# Nanobody variants against limonene-1,2-epoxide hydrolase

The target is limonene-1,2-epoxide hydrolase from Alphaproteobacteria.

Target sequence: MSPTQVVLAFVDAWNRLDFAEIYRLMADDIFYHNIPLSPCVGRQAVKAYMDAWPVDQCEWVVHHIAANGPVVLTERTDTFVKDGKQIVVPVMGAFEIEDGVIKSWRDYFDLRAIKPKAGT

Starting nanobody, numbered sequentially along the chain: EVQLVESGGGVVQPGGSLRLSCAASGFTFIVYYMAWYRQAAGIERELIASISLSGDTNYVDSVKGRFTISRDNSENTMYLQMNSLRAEDTGLYYCARARSPLSPLDYWGQGTLVTVSS

Structure prediction before any mutation:
């Protein structure tokens, strides 16, 4: 698969909440960084992070995608349902693909998009 | 302007084959989920096959094993290979797109007519 195809398969797997496929598309030593938060290094750390914050539904919409060699950039709107609340996150993502898997994944977004409203 | 243009419909005998095409223009094809719907007389439009961003396919039971959906992202085209056609396959065939598997379909073509008769 091309780098673009890897990232589109990854988005597709998130839209199905297919965690087996999500992790299969990650390198063992993946660098995953939600930029406003601390990074996760290694697939095992990513799995621990995601197990701690399960979501009930995902809808990831890719508006634009571009690649330069192994680097893929996406503009997305990621919608999650978590604990009965809908969270809508505009995201710029940067992916580095190596050997058909994601070696680095950074998501740039405003942290306030995922912050629950006080008392609501 | 967004366009989805179906072609390849026609009249065919039972047991015959047709290949439908859906030519897409005016949008970034590779980021859309794509589907074929059909509408028989007196029946609401029904999903028959869908294809994901990564090429994963789904079919309704009535066409599974007989129909094959595919996409060519370099040509911005989706296909439906229809084999072993039956009289109940007669109808208007529409291609459609969606932003995600959970989103409503946001655009349809005008359809191509398939008639299966002796």
């Amino acid at each position: 698969m091309s780098p673009t195809q890897v990232v589109l398969a990854f988005v597709d797997a998130w839209n199905r909440l297919d965690f087996a496929e999500i992790y299969r598309l990650m390198a063992d030593d993946i660098f995953y960084h939600n930029i406003p938060l601390s990074p996760c290094v290694g697939r095992q750390a990513v799995k621990a992070y995601m197990d701690a914050w399960p979501v009930d539904q995902c809808e990831w919409v890719v508006h634009h995608i571009a690649a330069n060699g192994p680097v893929v950039l996406t503009e997305r709107t990621d919608t999650f349902v978590k604990d009965g609340k809908q969270i809508v996150v505009p995201v710029m993502g940067a992916f580095e693909i190596e050997d058909g898997v994601i070696k680095s994944w950074r998501d740039y977004f405003d942290l306030r998009a995922i912050k629950p409203k006080a008392g609501t | 302007e967004v366009q989805l243009v179906e072609s390849g419909g026609g009249v065919v005998q039972p047991g015959g084959s047709l290949r439908l095409s859906c030519a897409a223009s005016g949008f970034t094809f590779i980021v859309y989920y794509m589907a074929w719907y059909r509408q028989a007389a007196g029946i609401e439009r029904e999903l028959i096959a869908s294809i994901s961003l990564s090429g994963d396919t789904n079919y309704v039971d009535s066409v599974k094993g007989r129909f094959t959906i595919s996409r060519d992202n370099s040509e911005n085209t989706m296909y439906l290979q229809m084999n072993s056609l039956r009289a109940e396959d007669t109808g208007l065939y529409y291609c459609a797109r969606a932003r995600s598997p959970l989103s409503p379909l946001d655009y349809w073509g005008q359809g191509t007519l398939v008639t299966v008769s002796s």

Every structure, gain and loss described here is a computational estimate, not a measurement.

## 1. V31E/S54N

V31E/S54N is computed to be strongly unfavorable against the starting design, our initial reference. There, binder Val31 in CDR1 rests on target Val62, while Ser54 in CDR2 fits against target Ala9 and hydrogen-bonds to Asp12. The variant has no reliable pose. A charge beside valine or crowding by the larger asparagine could be responsible.

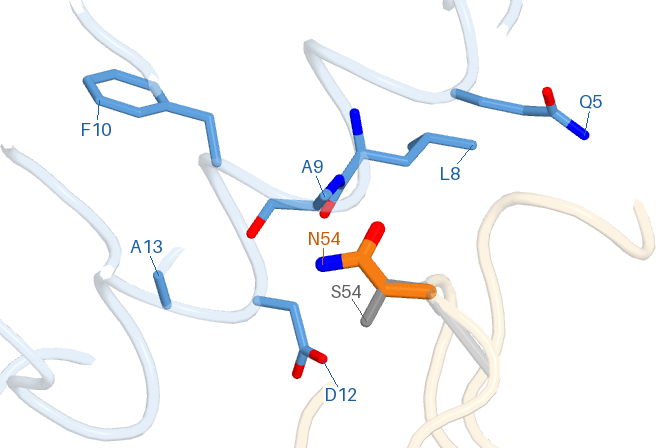
S54N overlaid on the reference pose near target Ala9 and Asp12, with the old side chain gray, the new one orange and target residues blue. The close-ups each come from a single predicted structure, whose polar contacts are dashed; the description keeps to bonds found in a majority of the models.

## 2. L53H/R99V

L53H/R99V greatly underperforms the reference in silico. Binder Leu53 in CDR2 normally meets target Leu8, and Arg99 in CDR3 lies against target Val61 while hydrogen-bonding to His63 and the Val62 backbone. The variant cannot be placed confidently. Histidine is more polar than leucine and valine has no side-chain donor, so either may contribute.

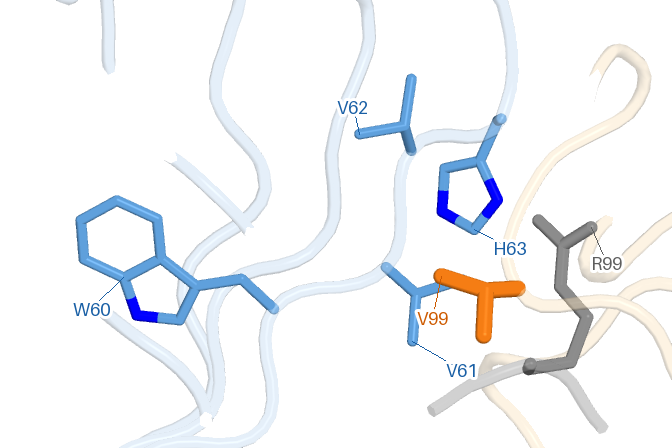
R99V beside target Val61, Val62 and His63.

## 3. R99T

On its own, R99T is computed to be highly unfavorable. No dependable pose emerges, but threonine is probably too short to replace arginine's hydrogen bonds to the target strand at Val62 and His63. Changing this one binder residue is enough for a large predicted loss.

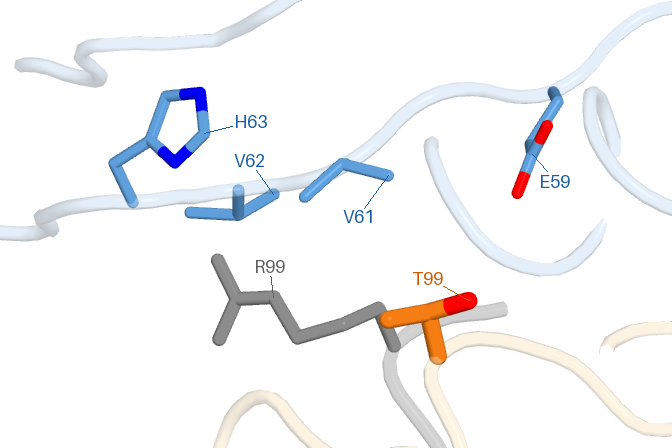
R99T superimposed on the reference pose, with target Val61, Val62 and His63.

## 4. I30M/R99I

The I30M/R99I pair underperforms by a wide margin in silico. In the reference, binder Ile30 in CDR1 touches target Leu8; the variant's contacts are uncertain. Isoleucine at 99 offers hydrocarbon but none of arginine's donors, which could explain the result whatever methionine does.

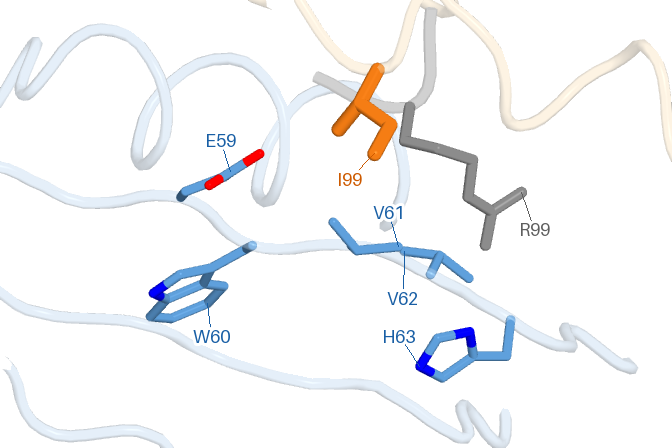
R99I laid onto the reference pose along target residues Glu59 to His63.

## 5. I30Y

I30Y is computed to be unfavorable. It replaces the binder's compact aliphatic partner for target Leu8 with a broad aromatic ring. The ring may fit less well, although without a trustworthy pose this remains an inference.

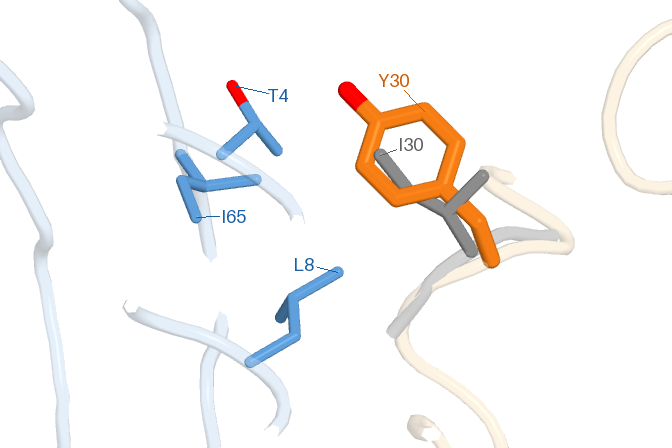
I30Y near target Thr4, Leu8 and Ile65.

## 6. Y33F

In silico, Y33F underperforms the reference. Binder Tyr33 in CDR1 leans on target Asp12 and hydrogen-bonds to both Asp12 and Asn15. The variant's placement is uncertain, but phenylalanine lacks only the hydroxyl, which suggests that those bonds to the target helix matter.

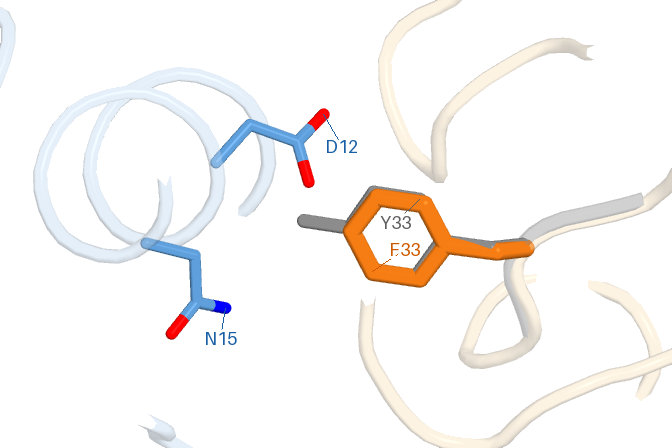
Y33F with target Asp12 and Asn15.

## 7. I30Y/R99L

Combining I30Y with R99L is computed to be very unfavorable, and gives no reliable pose. The binder's Tyr30 is already costly alone. The larger loss here plausibly reflects leucine's inability to make arginine's hydrogen bonds to the target strand.

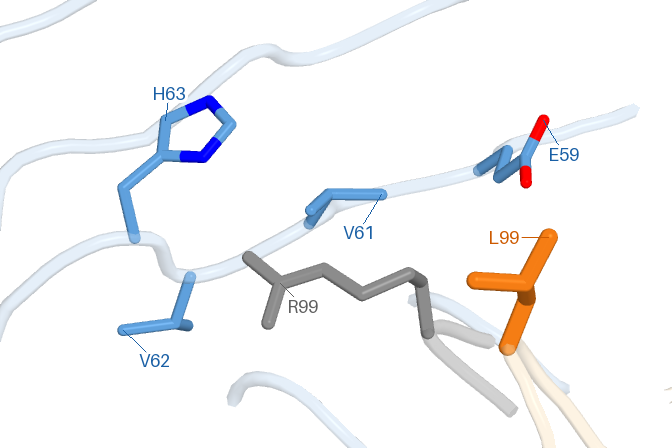
R99L overlaid on the reference pose beside target Val61, Val62 and His63.

## 8. V31I/S103R

V31I/S103R outperforms the reference in silico. Binder Ile31 keeps valine's contact with target Val62 using a slightly larger nonpolar side chain. In CDR3, Ser103's hydrogen bond to target Glu59 becomes a salt bridge from Arg103, which also lies against Glu59 and Val61. Charge pairing is a reasonable explanation, though neither mutation is tested alone. Both carry forward in the new reference.

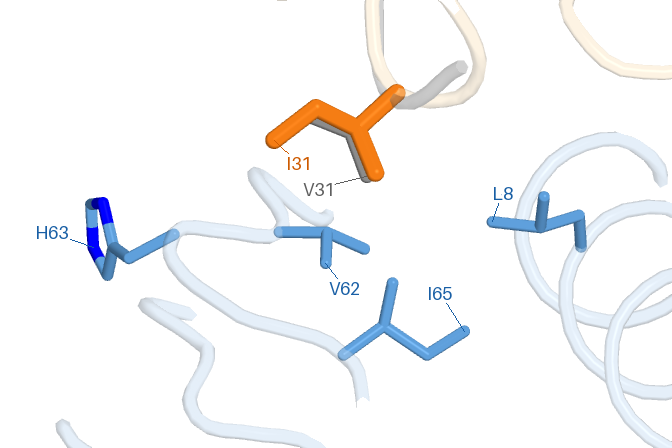
V31I among target Leu8, Val62, His63 and Ile65.

## 9. Y33L

Y33L is computed to be strongly unfavorable, and the binder's position becomes uncertain. Leucine has neither the hydroxyl that bonds to target Asp12 and Asn15 nor the ring that holds it in place, so it probably sacrifices shape as well as polar contacts.

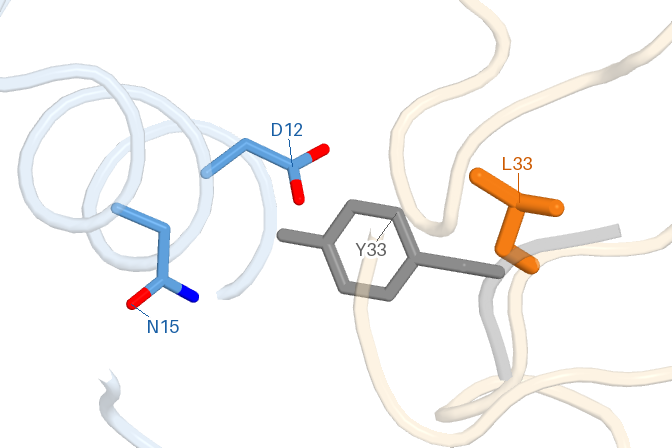
Y33L next to target Asp12 and Asn15.

## 10. L53E/S54R

With L53E/S54R, the binder underperforms severely in silico. In the current reference, its Leu53 contacts target Leu8 and Val11, and its Ser54 sits against Ala9 and Asp12. The variant yields no convincing pose. Glutamate likely suits the nonpolar patch poorly, and arginine may be too bulky despite the acidic Asp12 nearby.

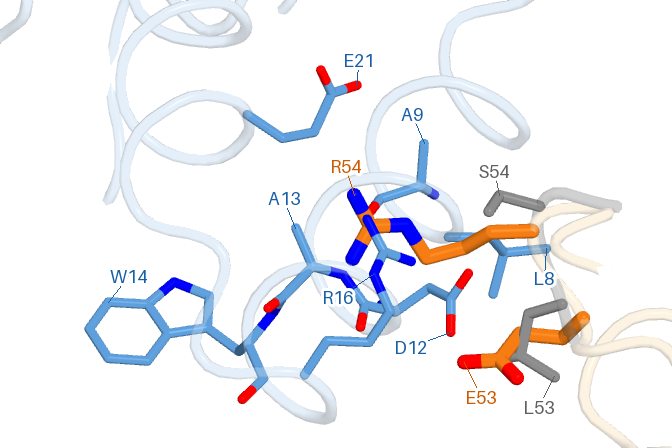
L53E/S54R laid onto the reference pose near target Leu8, Ala9, Asp12 and Arg16.

## 11. I31Y/R99S

I31Y/R99S is computed to be far less favorable than the reference, and its contacts cannot be assigned confidently. Serine at binder position 99 probably cannot reach the target Val62 backbone. Any separate cost of replacing Ile31, which rests on Val62, is hidden by the pairing.

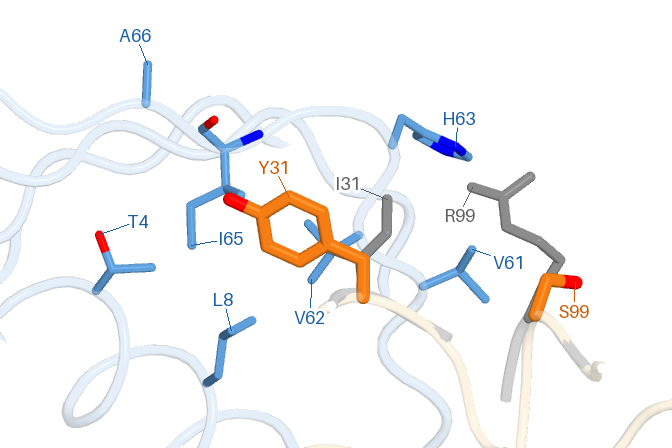
I31Y/R99S superimposed on the reference pose, with target Leu8, Val61, Val62 and His63.

## 12. D56S

D56S is computed to be favorable. Binder Asp56 in CDR2 forms a salt bridge with target Arg16 but also sits close to the negatively charged Asp12. Neutral Ser56 gives up the bridge and only grazes Asp12, while binder Leu102 gains contact with target Gln57. Relief of charge repulsion may outweigh the lost ion pair. This variant becomes the reference.

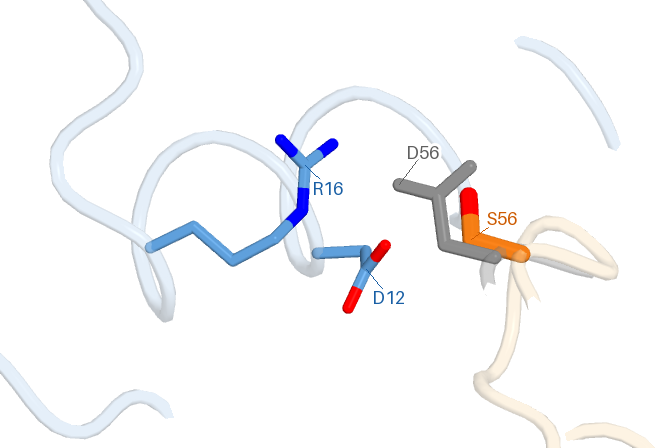
D56S with target Asp12 and Arg16.

## 13. I30W

I30W underperforms in silico. Tryptophan retains the contact with target Leu8 and also reaches Thr4 and Ile65, but binder Leu102 loses contact with target Glu59. The large ring may shift how the nanobody sits, so that extra packing in one loop costs packing in another.

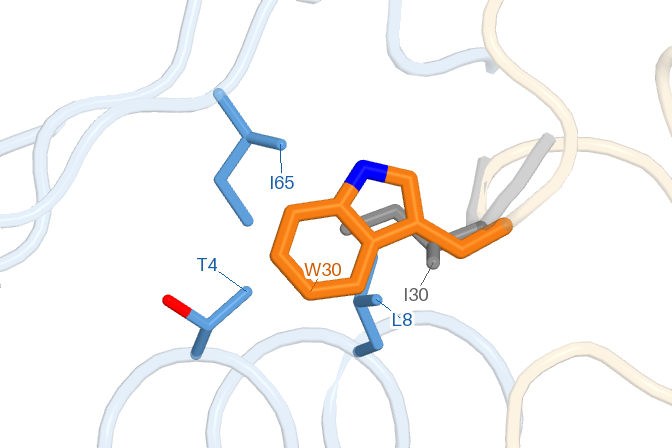
I30W beside target Thr4, Leu8 and Ile65.

## 14. S54G/R103Y

Together, S54G/R103Y is computed to be highly unfavorable. Binder Gly54 loses serine's hydrogen bond to target Asp12 and merely brushes the helix, while Tyr103 loses the salt bridge to target Glu59 and finds no stable partner. Binder Ser52 and Ser56 gain interactions with Asp12, but Tyr33, Leu53 and Leu102 each lose some packing. Either mutation could drive the decline.

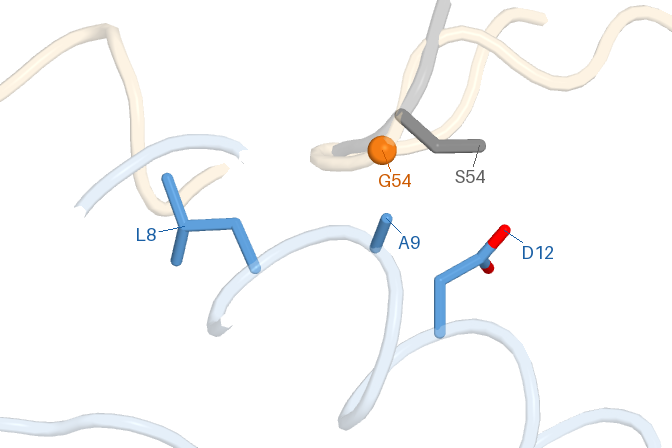
S54G near target Leu8, Ala9 and Asp12.

## 15. L53F/P101L

The L53F/P101L variant underperforms the reference in silico. Binder Phe53 keeps target Leu8 and Val11 and adds Asp12, whereas Leu101 in CDR3 gives up proline's contact with target Asn15. Packing of binder Tyr33 on Asp12 and of binder Arg103 on Val61 also disappears. The bulkier ring or a less rigid loop may disturb the fit.

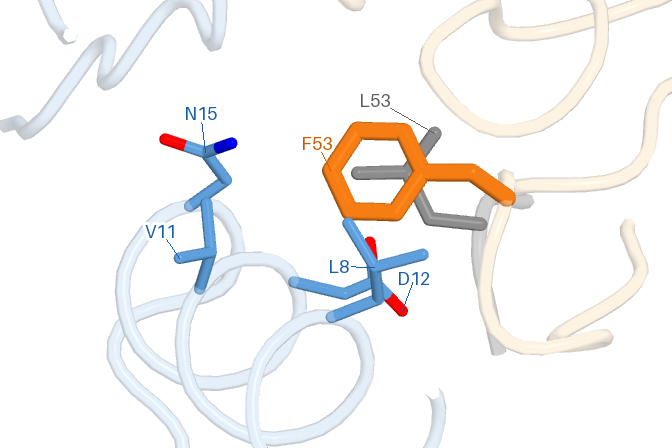
L53F among target Leu8, Val11, Asp12 and Asn15.

## 16. L53I/L105P

L53I/L105P greatly outperforms the reference in silico, and both mutations are kept. Binder Ile53 contacts target Asp12 as well as Leu8 and Val11, while binder Arg103 loses its packing on Val61. Position 105 in CDR3 makes no lasting target contact as either leucine or proline. These contacts do not explain so large a gain; isoleucine may fit the helix better, or proline may steady the loop.

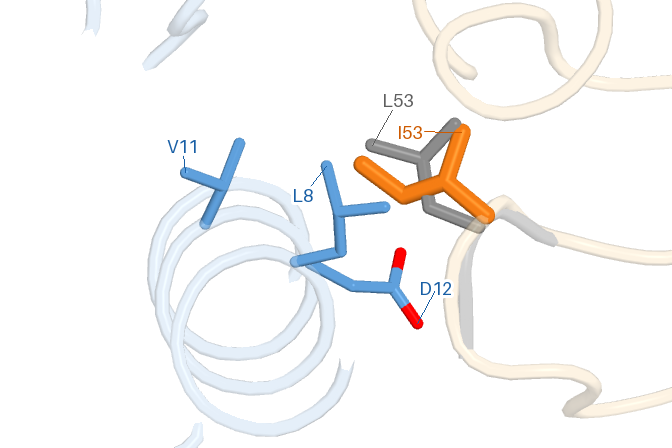
L53I with target Leu8, Val11 and Asp12.

## What this target wants from a binder

The best design overall is variant 16, which carries V31I/L53I/D56S/S103R/L105P and far outperforms the start in silico.

Final sequence: EVQLVESGGGVVQPGGSLRLSCAASGFTFIIYYMAWYRQAAGIERELIASISISGSTNYVDSVKGRFTISRDNSENTMYLQMNSLRAEDTGLYYCARARSPLRPPDYWGQGTLVTVSS

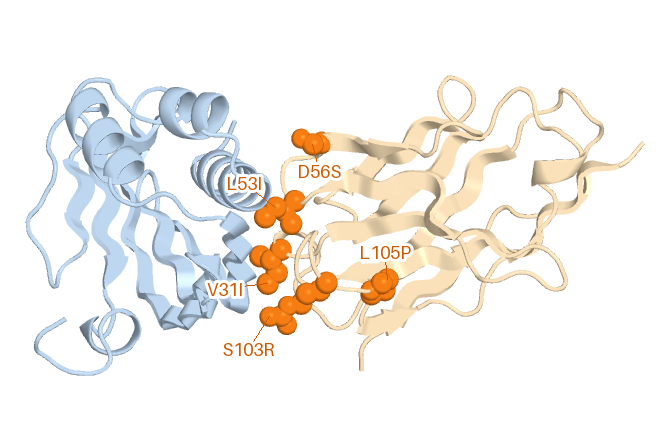
The final complex, with the target pale blue, the binder pale orange and side chains that differ from the start as orange spheres.

On the target helix, the predictions favor hydroxyl groups around Asp12, supplied by binder Tyr33, Ser52 and Ser54, with Tyr33 also bonding to Asn15 and Pro101 resting against it. At nearby binder position 56, neutral serine is preferred to aspartate. Aliphatic side chains suit the nonpolar surface: binder Ile30 and Ile53 cover target Leu8, and Ile31 meets target Val62 and His63.

Along the target strand, the predictions favor binder Arg99 for reaching the Val62 backbone, and every variant that replaces it fares far worse. Target Glu59 takes a hydrogen bond from binder Ser100 and a salt bridge from Arg103, with Leu102 packed alongside. Support for Ile31, Ile53, Arg103 and Pro105 comes only from paired mutations.

The predictions argue against tyrosine or tryptophan at binder position 30, removing the Tyr33 hydroxyl and shortening Arg99. More tentatively, they disfavor charges at 31 or 53 and replacing Ser54 or Pro101.